# Substitutions in a minibinder against PqiC

The target was the membrane integrity-associated transporter subunit PqiC from a Gammaproteobacteria bacterium.

Target sequence: MIRCLRVTSLLLLGFWISGCATTPQAQFYTLNDGSIAVGGSPLAVSLSLGPIDLPQYLDRPQIVSRGGDNRLNVDEFNRWGGSLDQEIQRVLAAQLGARLGTDRIYSYPSRIVASTDYRIALEIYTFDGPLGGELRLDVAWSVIDDRTADVIEVGRNDYRSASPRADYEAYASTLSGLLSRLAADLAVAVRAENKNPPRSDG

Starting binder: GYEEMREYFRRKFHAPGISPAEKYYLSRQLVMRANLASDDYEEGLEFMEDLVEELLESGAITEREAEEILRDFKRLLRKKLRRAAQ

The predicted pose of the binder on its target:
Amino acid sequence: MIRCLRVTSLLLLGFWISGCATTPQAQFYTLNDGSIAVGGSPLAVSLSLGPIDLPQYLDRPQIVSRGGDNRLNVDEFNRWGGSLDQEIQRVLAAQLGARLGTDRIYSYPSRIVASTDYRIALEIYTFDGPLGGELRLDVAWSVIDDRTADVIEVGRNDYRSASPRADYEAYASTLSGLLSRLAADLAVAVRAENKNPPRSDG
Amino acid sequence: GYEEMREYFRRKFHAPGISPAEKYYLSRQLVMRANLASDDYEEGLEFMEDLVEELLESGAITEREAEEILRDFKRLLRKKLRRAAQ
Repeated sequence: MIRCLRVTSLLLLGFWISGCATTPQAQFYTLNDGSIAVGGSPLAVSLSLGPIDLPQYLDRPQIVSRGGDNRLNVDEFNRWGGSLDQEIQRVLAAQLGARLGTDRIYSYPSRIVASTDYRIALEIYTFDGPLGGELRLDVAWSVIDDRTADVIEVGRNDYRSASPRADYEAYASTLSGLLSRLAADLAVAVRAENKNPPRSDG
Repeated sequence: GYEEMREYFRRKFHAPGISPAEKYYLSRQLVMRANLASDDYEEGLEFMEDLVEELLESGAITEREAEEILRDFKRLLRKKLRRAAQ
């Protein structure tokens, strides 16, 4: 009886130790800056990009997806490799640089330059969706004359794209595609304002 | 709508310990959100003038900041409505 109890206790302890040794490993994802179509003529401008406001529910390392209109899935084992707002800034900066033909794209606030020709600020309302379903980027943006602080253009865009698979690689890739569409529209807005700059005496 | 936006910005501009950088950001957000919400010049201007006057009277913004907000808002709203009228 005592030996059977000791054997049972050792088996239970071995089971606990084995369970701990097989802890699942988290997977980390980035947004990709993708293949960028060469834009029109190079534009001799400098840009600063930021701040990028995210909803608080997205401001976390875990990848958030939707289980429904009012339910969020926060995944402990599928995570962004860095801060999501910094990932968005990096992708948009690369995309805008390529589309506008300039390498003078800076983070806002910049450690390098006092001012730029334009600043783009973003307010993201939605940047998610169900795994394997329709993903959404709902974003308001402003173009600011960085020297005068004047807001010279505003807009709001609602981009949607179906993710091809219910996995996080497809999720990250599809979200990256939505950012590429935003970058294309922001590049158009910058070119339009650069051709017809507003008067700064208001 | 306008009332929700007024309550939001009233609270944000009066946040304890608000920095000049935060006030700058909030003022740009205000111009953007008010423009996006406005489809009529008179209504939009009444909203913005009322809120800006409240913020100015409470000392949350300076006279210069009030002038900048109103100037940018008027210009952007006129531009928006001109585009809509074609």

All structures and binding outcomes described here were computed rather than measured.

## Arginine 83 to tyrosine

Binder Arg83, in helix 4, formed a salt bridge with target Glu153. Tyrosine gave a predicted loss against the starting design, which remained the current lead. The variant could not be placed reliably on the target; a rigid ring may have been hard to accommodate here.

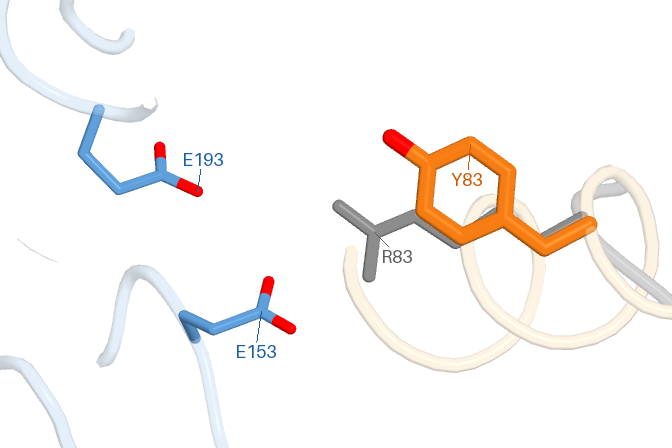
Arginine 83 (gray) to tyrosine (orange), with target Glu153 and Glu193 in blue. Each close-up shows one of several predicted models, with close polar atoms joined by dashes; the discussion ignores those that don't recur across predictions.

## Leucine 36 to tyrosine

In helix 2, binder Leu36 rested against target Gly155 and Arg156. Predicted affinity fell with tyrosine. No dependable binding geometry emerged, though the larger side chain might have crowded the target strand.

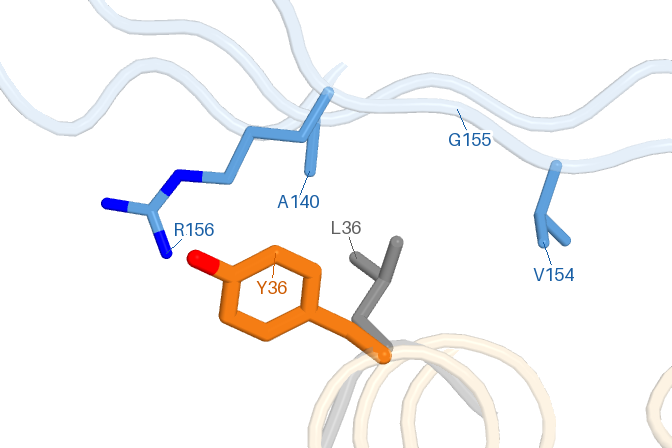
Leucine 36 to tyrosine, overlaid on the lead's pose, with target Ala140, Val154, Gly155 and Arg156.

## Tyrosine 24 to tryptophan

Binder Tyr24, in helix 2, hydrogen-bonded to target Arg119 and lay against it and Ala149. The tryptophan variant was predicted to bind worse. Its contacts were uncertain, but the missing hydroxyl or the broader ring could have been responsible.

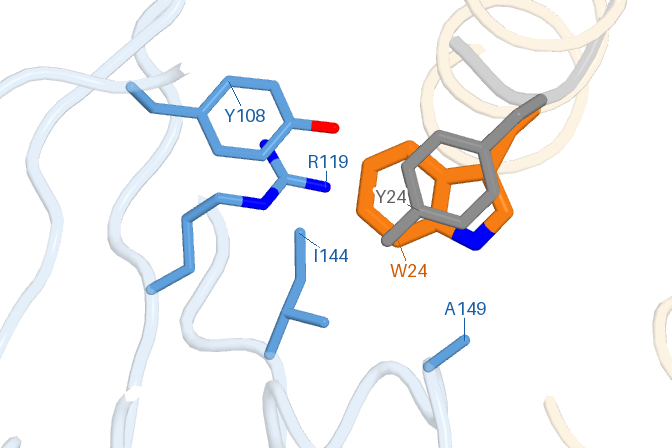
Tyrosine 24 to tryptophan, overlaid on the lead's pose, with target Tyr108, Arg119, Ile144 and Ala149.

## Arginine 33 to isoleucine

From helix 2, binder Arg33 made a salt bridge with target Glu123. Computed binding went down with isoleucine. The complex was poorly defined, possibly because a short hydrocarbon side chain cannot pair with a carboxylate.

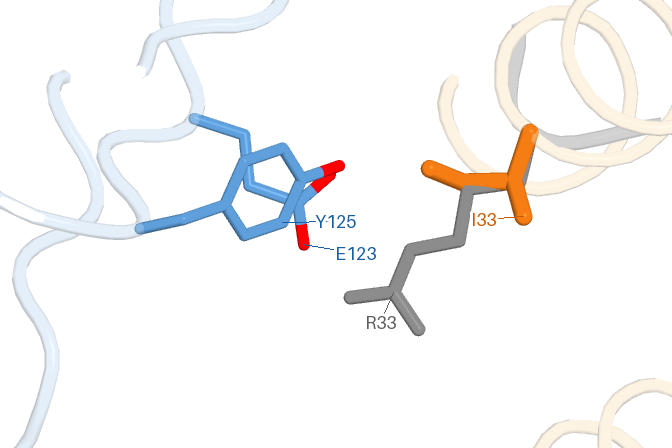
Arginine 33 to isoleucine, overlaid on the lead's pose, with target Glu123 and Tyr125.

## Leucine 76 to phenylalanine

Binder Leu76, in helix 4, sat against target Val151, Ile152 and Glu153. Phenylalanine brought a predicted loss. No trustworthy arrangement was obtained, but since both residues are hydrophobic, size or shape was the likelier cause.

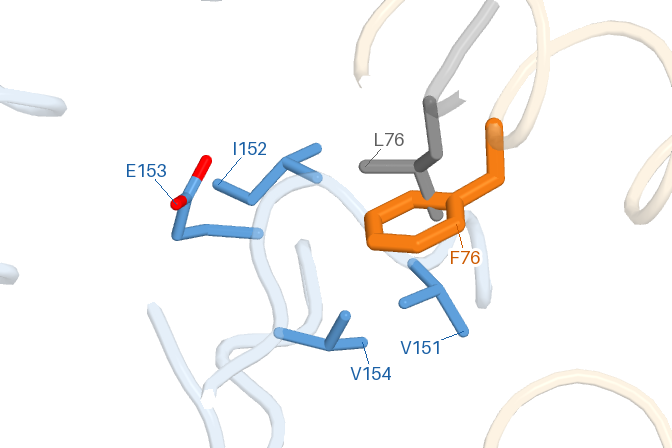
Leucine 76 to phenylalanine, with target Val151, Ile152, Glu153 and Val154.

## Arginine 28 to serine

Binder Arg28, in helix 2, leaned on target Val151. With serine, predicted affinity rose, and this variant became the current lead. Ser28 contacted target Ile144, and binder Tyr24 reached target Tyr108, although binder Gln29 lost its hydrogen bond to target Asp53. A small, neutral residue probably fitted better than a long, positive one near target Arg119.

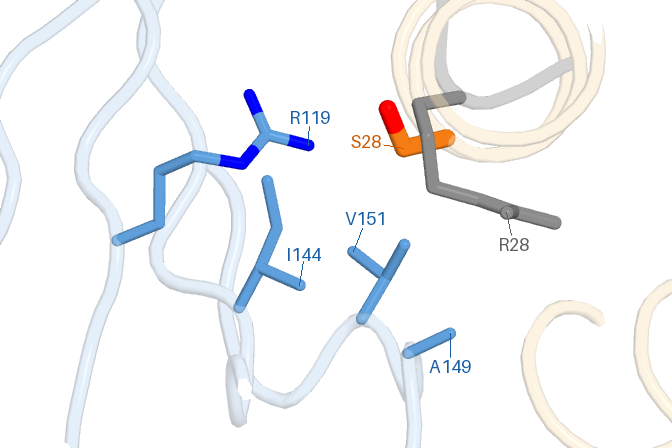
Arginine 28 to serine, with target Arg119, Ile144, Ala149 and Val151.

## Lysine 79 to glutamate

Binder Lys79, in helix 4, formed salt bridges with target Glu153 and Glu193. The glutamate variant was predicted to bind far worse than the current lead. Its placement was unreliable, and the charge reversal presumably turned attraction to both carboxylates into repulsion.

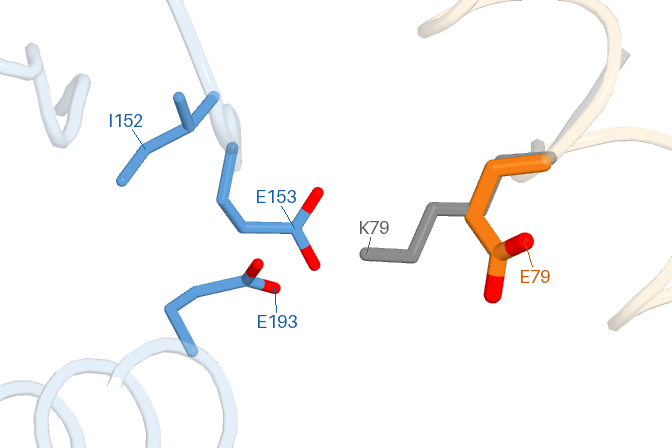
Lysine 79 to glutamate, overlaid on the lead's pose, with target Ile152, Glu153 and Glu193.

## Glutamine 29 to isoleucine

In the current lead, Gln29 of helix 2 lay against target Glu123 and hydrogen-bonded to it. Isoleucine lowered predicted affinity. It only grazed Glu123 and offered no side-chain hydrogen bond, suggesting that this acidic spot preferred a polar partner.

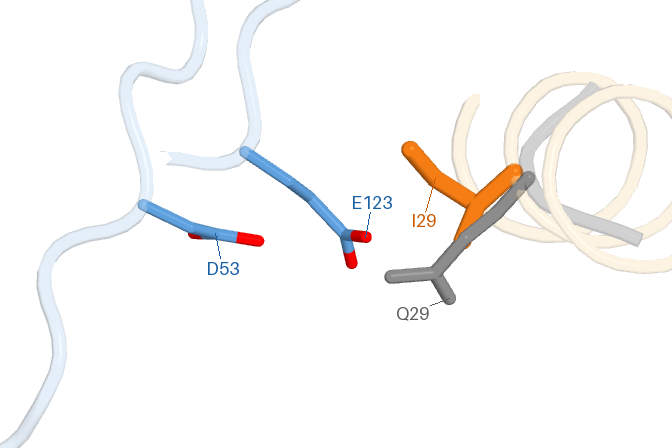
Glutamine 29 to isoleucine, with target Asp53 and Glu123.

## Methionine 32 to serine

Binder Met32, in helix 2, nestled among target strand residues Glu123, Ala140, Trp141 and Val154. The substitution caused a large predicted loss. The variant had no well-defined bound position, and serine was probably too small and polar to fill the space methionine left.

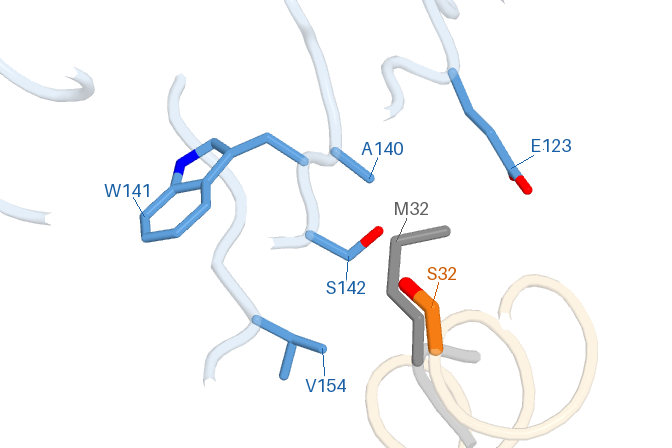
Methionine 32 to serine, with target Glu123, Ala140, Trp141, Ser142 and Val154.

## Serine 28 to isoleucine

Ser28 of the current lead touched target Ile144. Computed binding went down when isoleucine replaced it. Ile28 contacted target Ile144 and Val151, and binder Tyr25, Gln29 and Lys79 gained hydrogen bonds. However, binder Tyr24 left target Tyr108, and Tyr25 lost its bond to target Asp53. As with arginine, extra bulk may have shifted the helix unfavorably.

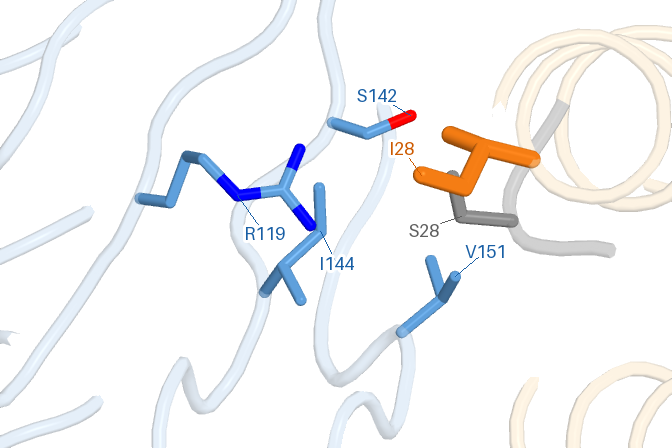
Serine 28 to isoleucine, with target Arg119, Ser142, Ile144 and Val151.

## Glutamate 68 to arginine

Binder Glu68, in helix 4, had no persistent contact with the target. Arginine produced a large predicted gain and joined Ser28 in the current lead. Arg68 lay along target loop residues Ala149 and Asp150 and hydrogen-bonded to the Ala149 backbone, while binder Ser28 gained a hydrogen bond to target Arg119. The substitution likely both anchored this loop and relieved repulsion near Asp150.

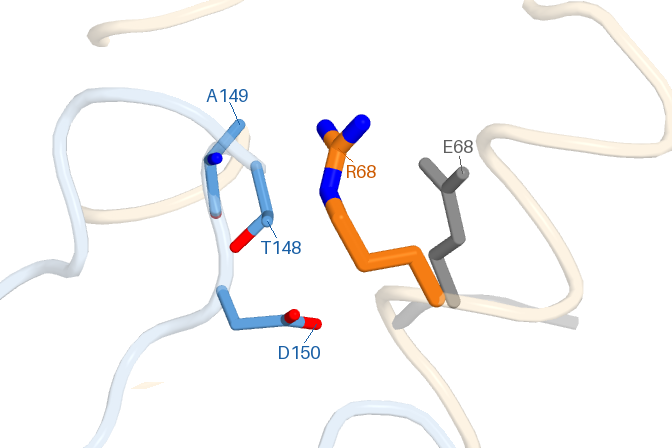
Glutamate 68 to arginine, with target Thr148, Ala149 and Asp150.

## Arginine 33 to tyrosine

Binder Arg33 still held its salt bridge with target Glu123. The tyrosine variant was predicted to bind worse. Tyr33 touched and hydrogen-bonded to Glu123, but binder Met32 lost contact with that residue. Together with the isoleucine result at position 33, this suggested that the positive charge mattered.

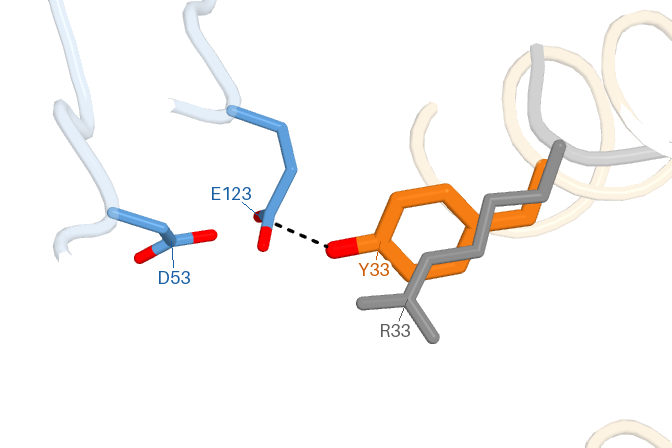
Arginine 33 to tyrosine, with target Asp53 and Glu123.

## Leucine 76 to alanine

In the current lead, Leu76 pressed against target Val151 and Glu153. Predicted affinity fell sharply with alanine. Ala76 merely brushed target Val154, binder Ser28 lost its bond to target Arg119, and binder Met32 parted from target Glu123 and Ser142. Removing leucine's bulk probably left a gap that also unsettled helix 2.

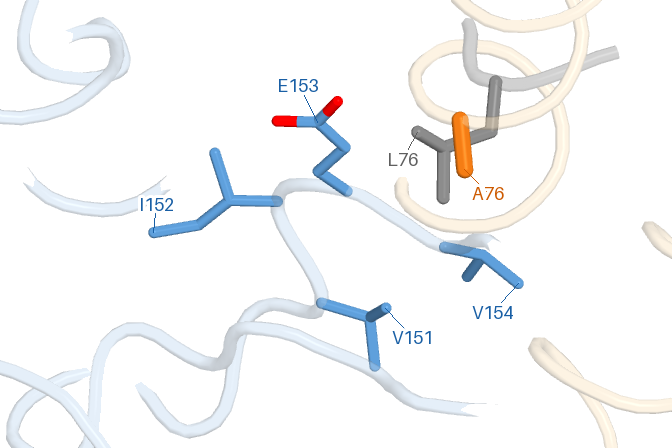
Leucine 76 to alanine, with target Val151, Ile152, Glu153 and Val154.

## Methionine 32 to isoleucine

Met32 of the current lead contacted target Glu123, Ala140, Trp141, Ser142 and Val154. With isoleucine, computed binding went down steeply. Ile32 kept Ser142 and Val154 but exchanged the others for target Ile144 and Val151, and binder Tyr24 lost its hold on target Arg119 and Ile144. Hydrophobicity alone seemed insufficient without methionine's flexible, unbranched reach.

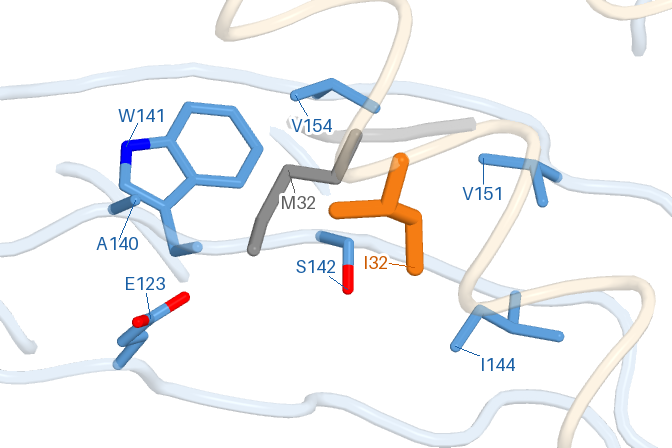
Methionine 32 to isoleucine, with target Glu123, Ala140, Trp141, Ser142, Ile144, Val151 and Val154.

## Asparagine 35 to valine

Binder Asn35, in helix 2, rested on target Val154. Valine gave a predicted gain and was carried into the current lead. Val35 kept that contact, and binder Leu36 picked up one with target Gly155. A nonpolar side chain probably matched Val154 better than an amide, which is costly to shield from water.

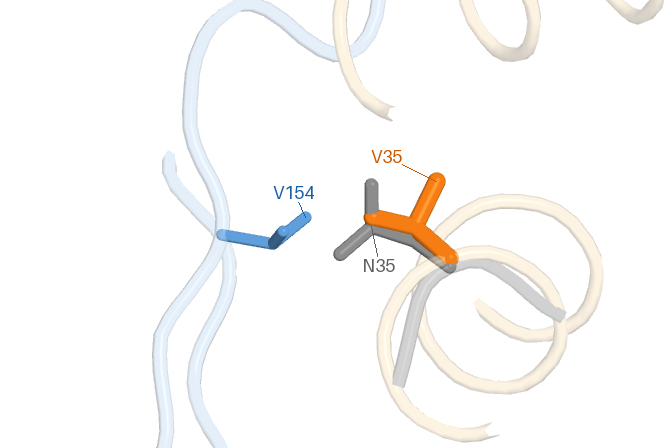
Asparagine 35 to valine, with target Val154.

## Arginine 83 to methionine

Binder Arg83 remained paired with target Glu153. Methionine left predicted affinity about the same, and the current lead was retained. Met83 made no lasting target contact, and binder Gln29 lost its hydrogen bond to target Asp53. The salt bridge thus appeared dispensable here, so the earlier loss with tyrosine may have reflected its ring or the different background.

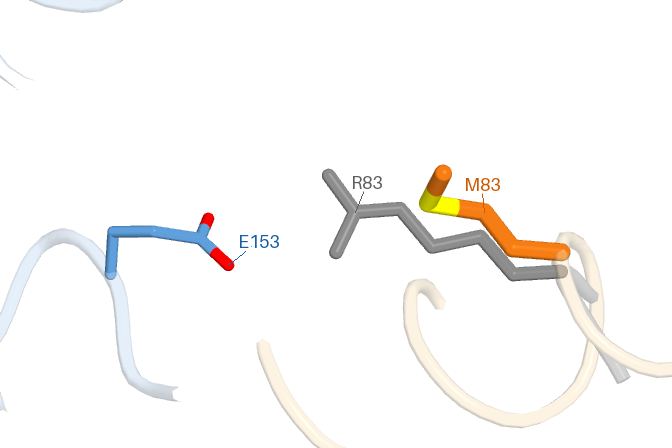
Arginine 83 to methionine, with target Glu153.

## The best design and what the predictions favored

The best design combined arginine 28 to serine, glutamate 68 to arginine and asparagine 35 to valine. It was predicted to bind far better than the starting binder, with a confidently modelled interface.

Final binder: GYEEMREYFRRKFHAPGISPAEKYYLSSQLVMRAVLASDDYEEGLEFMEDLVEELLESGAITEREAERILRDFKRLLRKKLRRAAQ

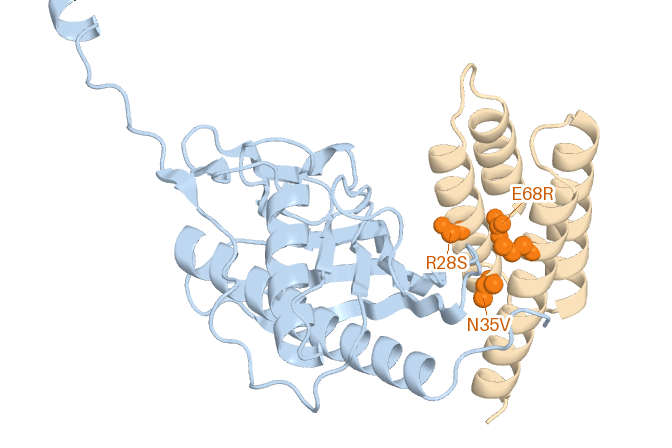
The final complex, with the target pale blue, the binder pale orange and the substituted side chains as orange spheres.

The predictions favored a closely fitted hydrophobic center: binder Met32 reaching toward target Ala140 and Trp141, Val35 on target Val154, Leu36 on target Gly155 and Arg156, and Leu76 on target Val151 and Glu153. Beside target Arg119 and Ile144, they favored tyrosine at binder position 24 and a small serine at 28.

Around this center, the target's acidic residues were best matched by positive or hydrogen-bonding partners: binder Gln29 and Arg33 at target Glu123, binder Arg68 by target Asp150, and binder Lys79 at target Glu153 and Glu193. Binder position 83 tolerated methionine in place of arginine.

On these predictions, a binder should avoid aromatic replacements at 33, 36, 76 and 83, tryptophan at 24, bulk at 28, a nonpolar residue at 29, shorter side chains at 32 and 76, and negative charge at 68 and 79.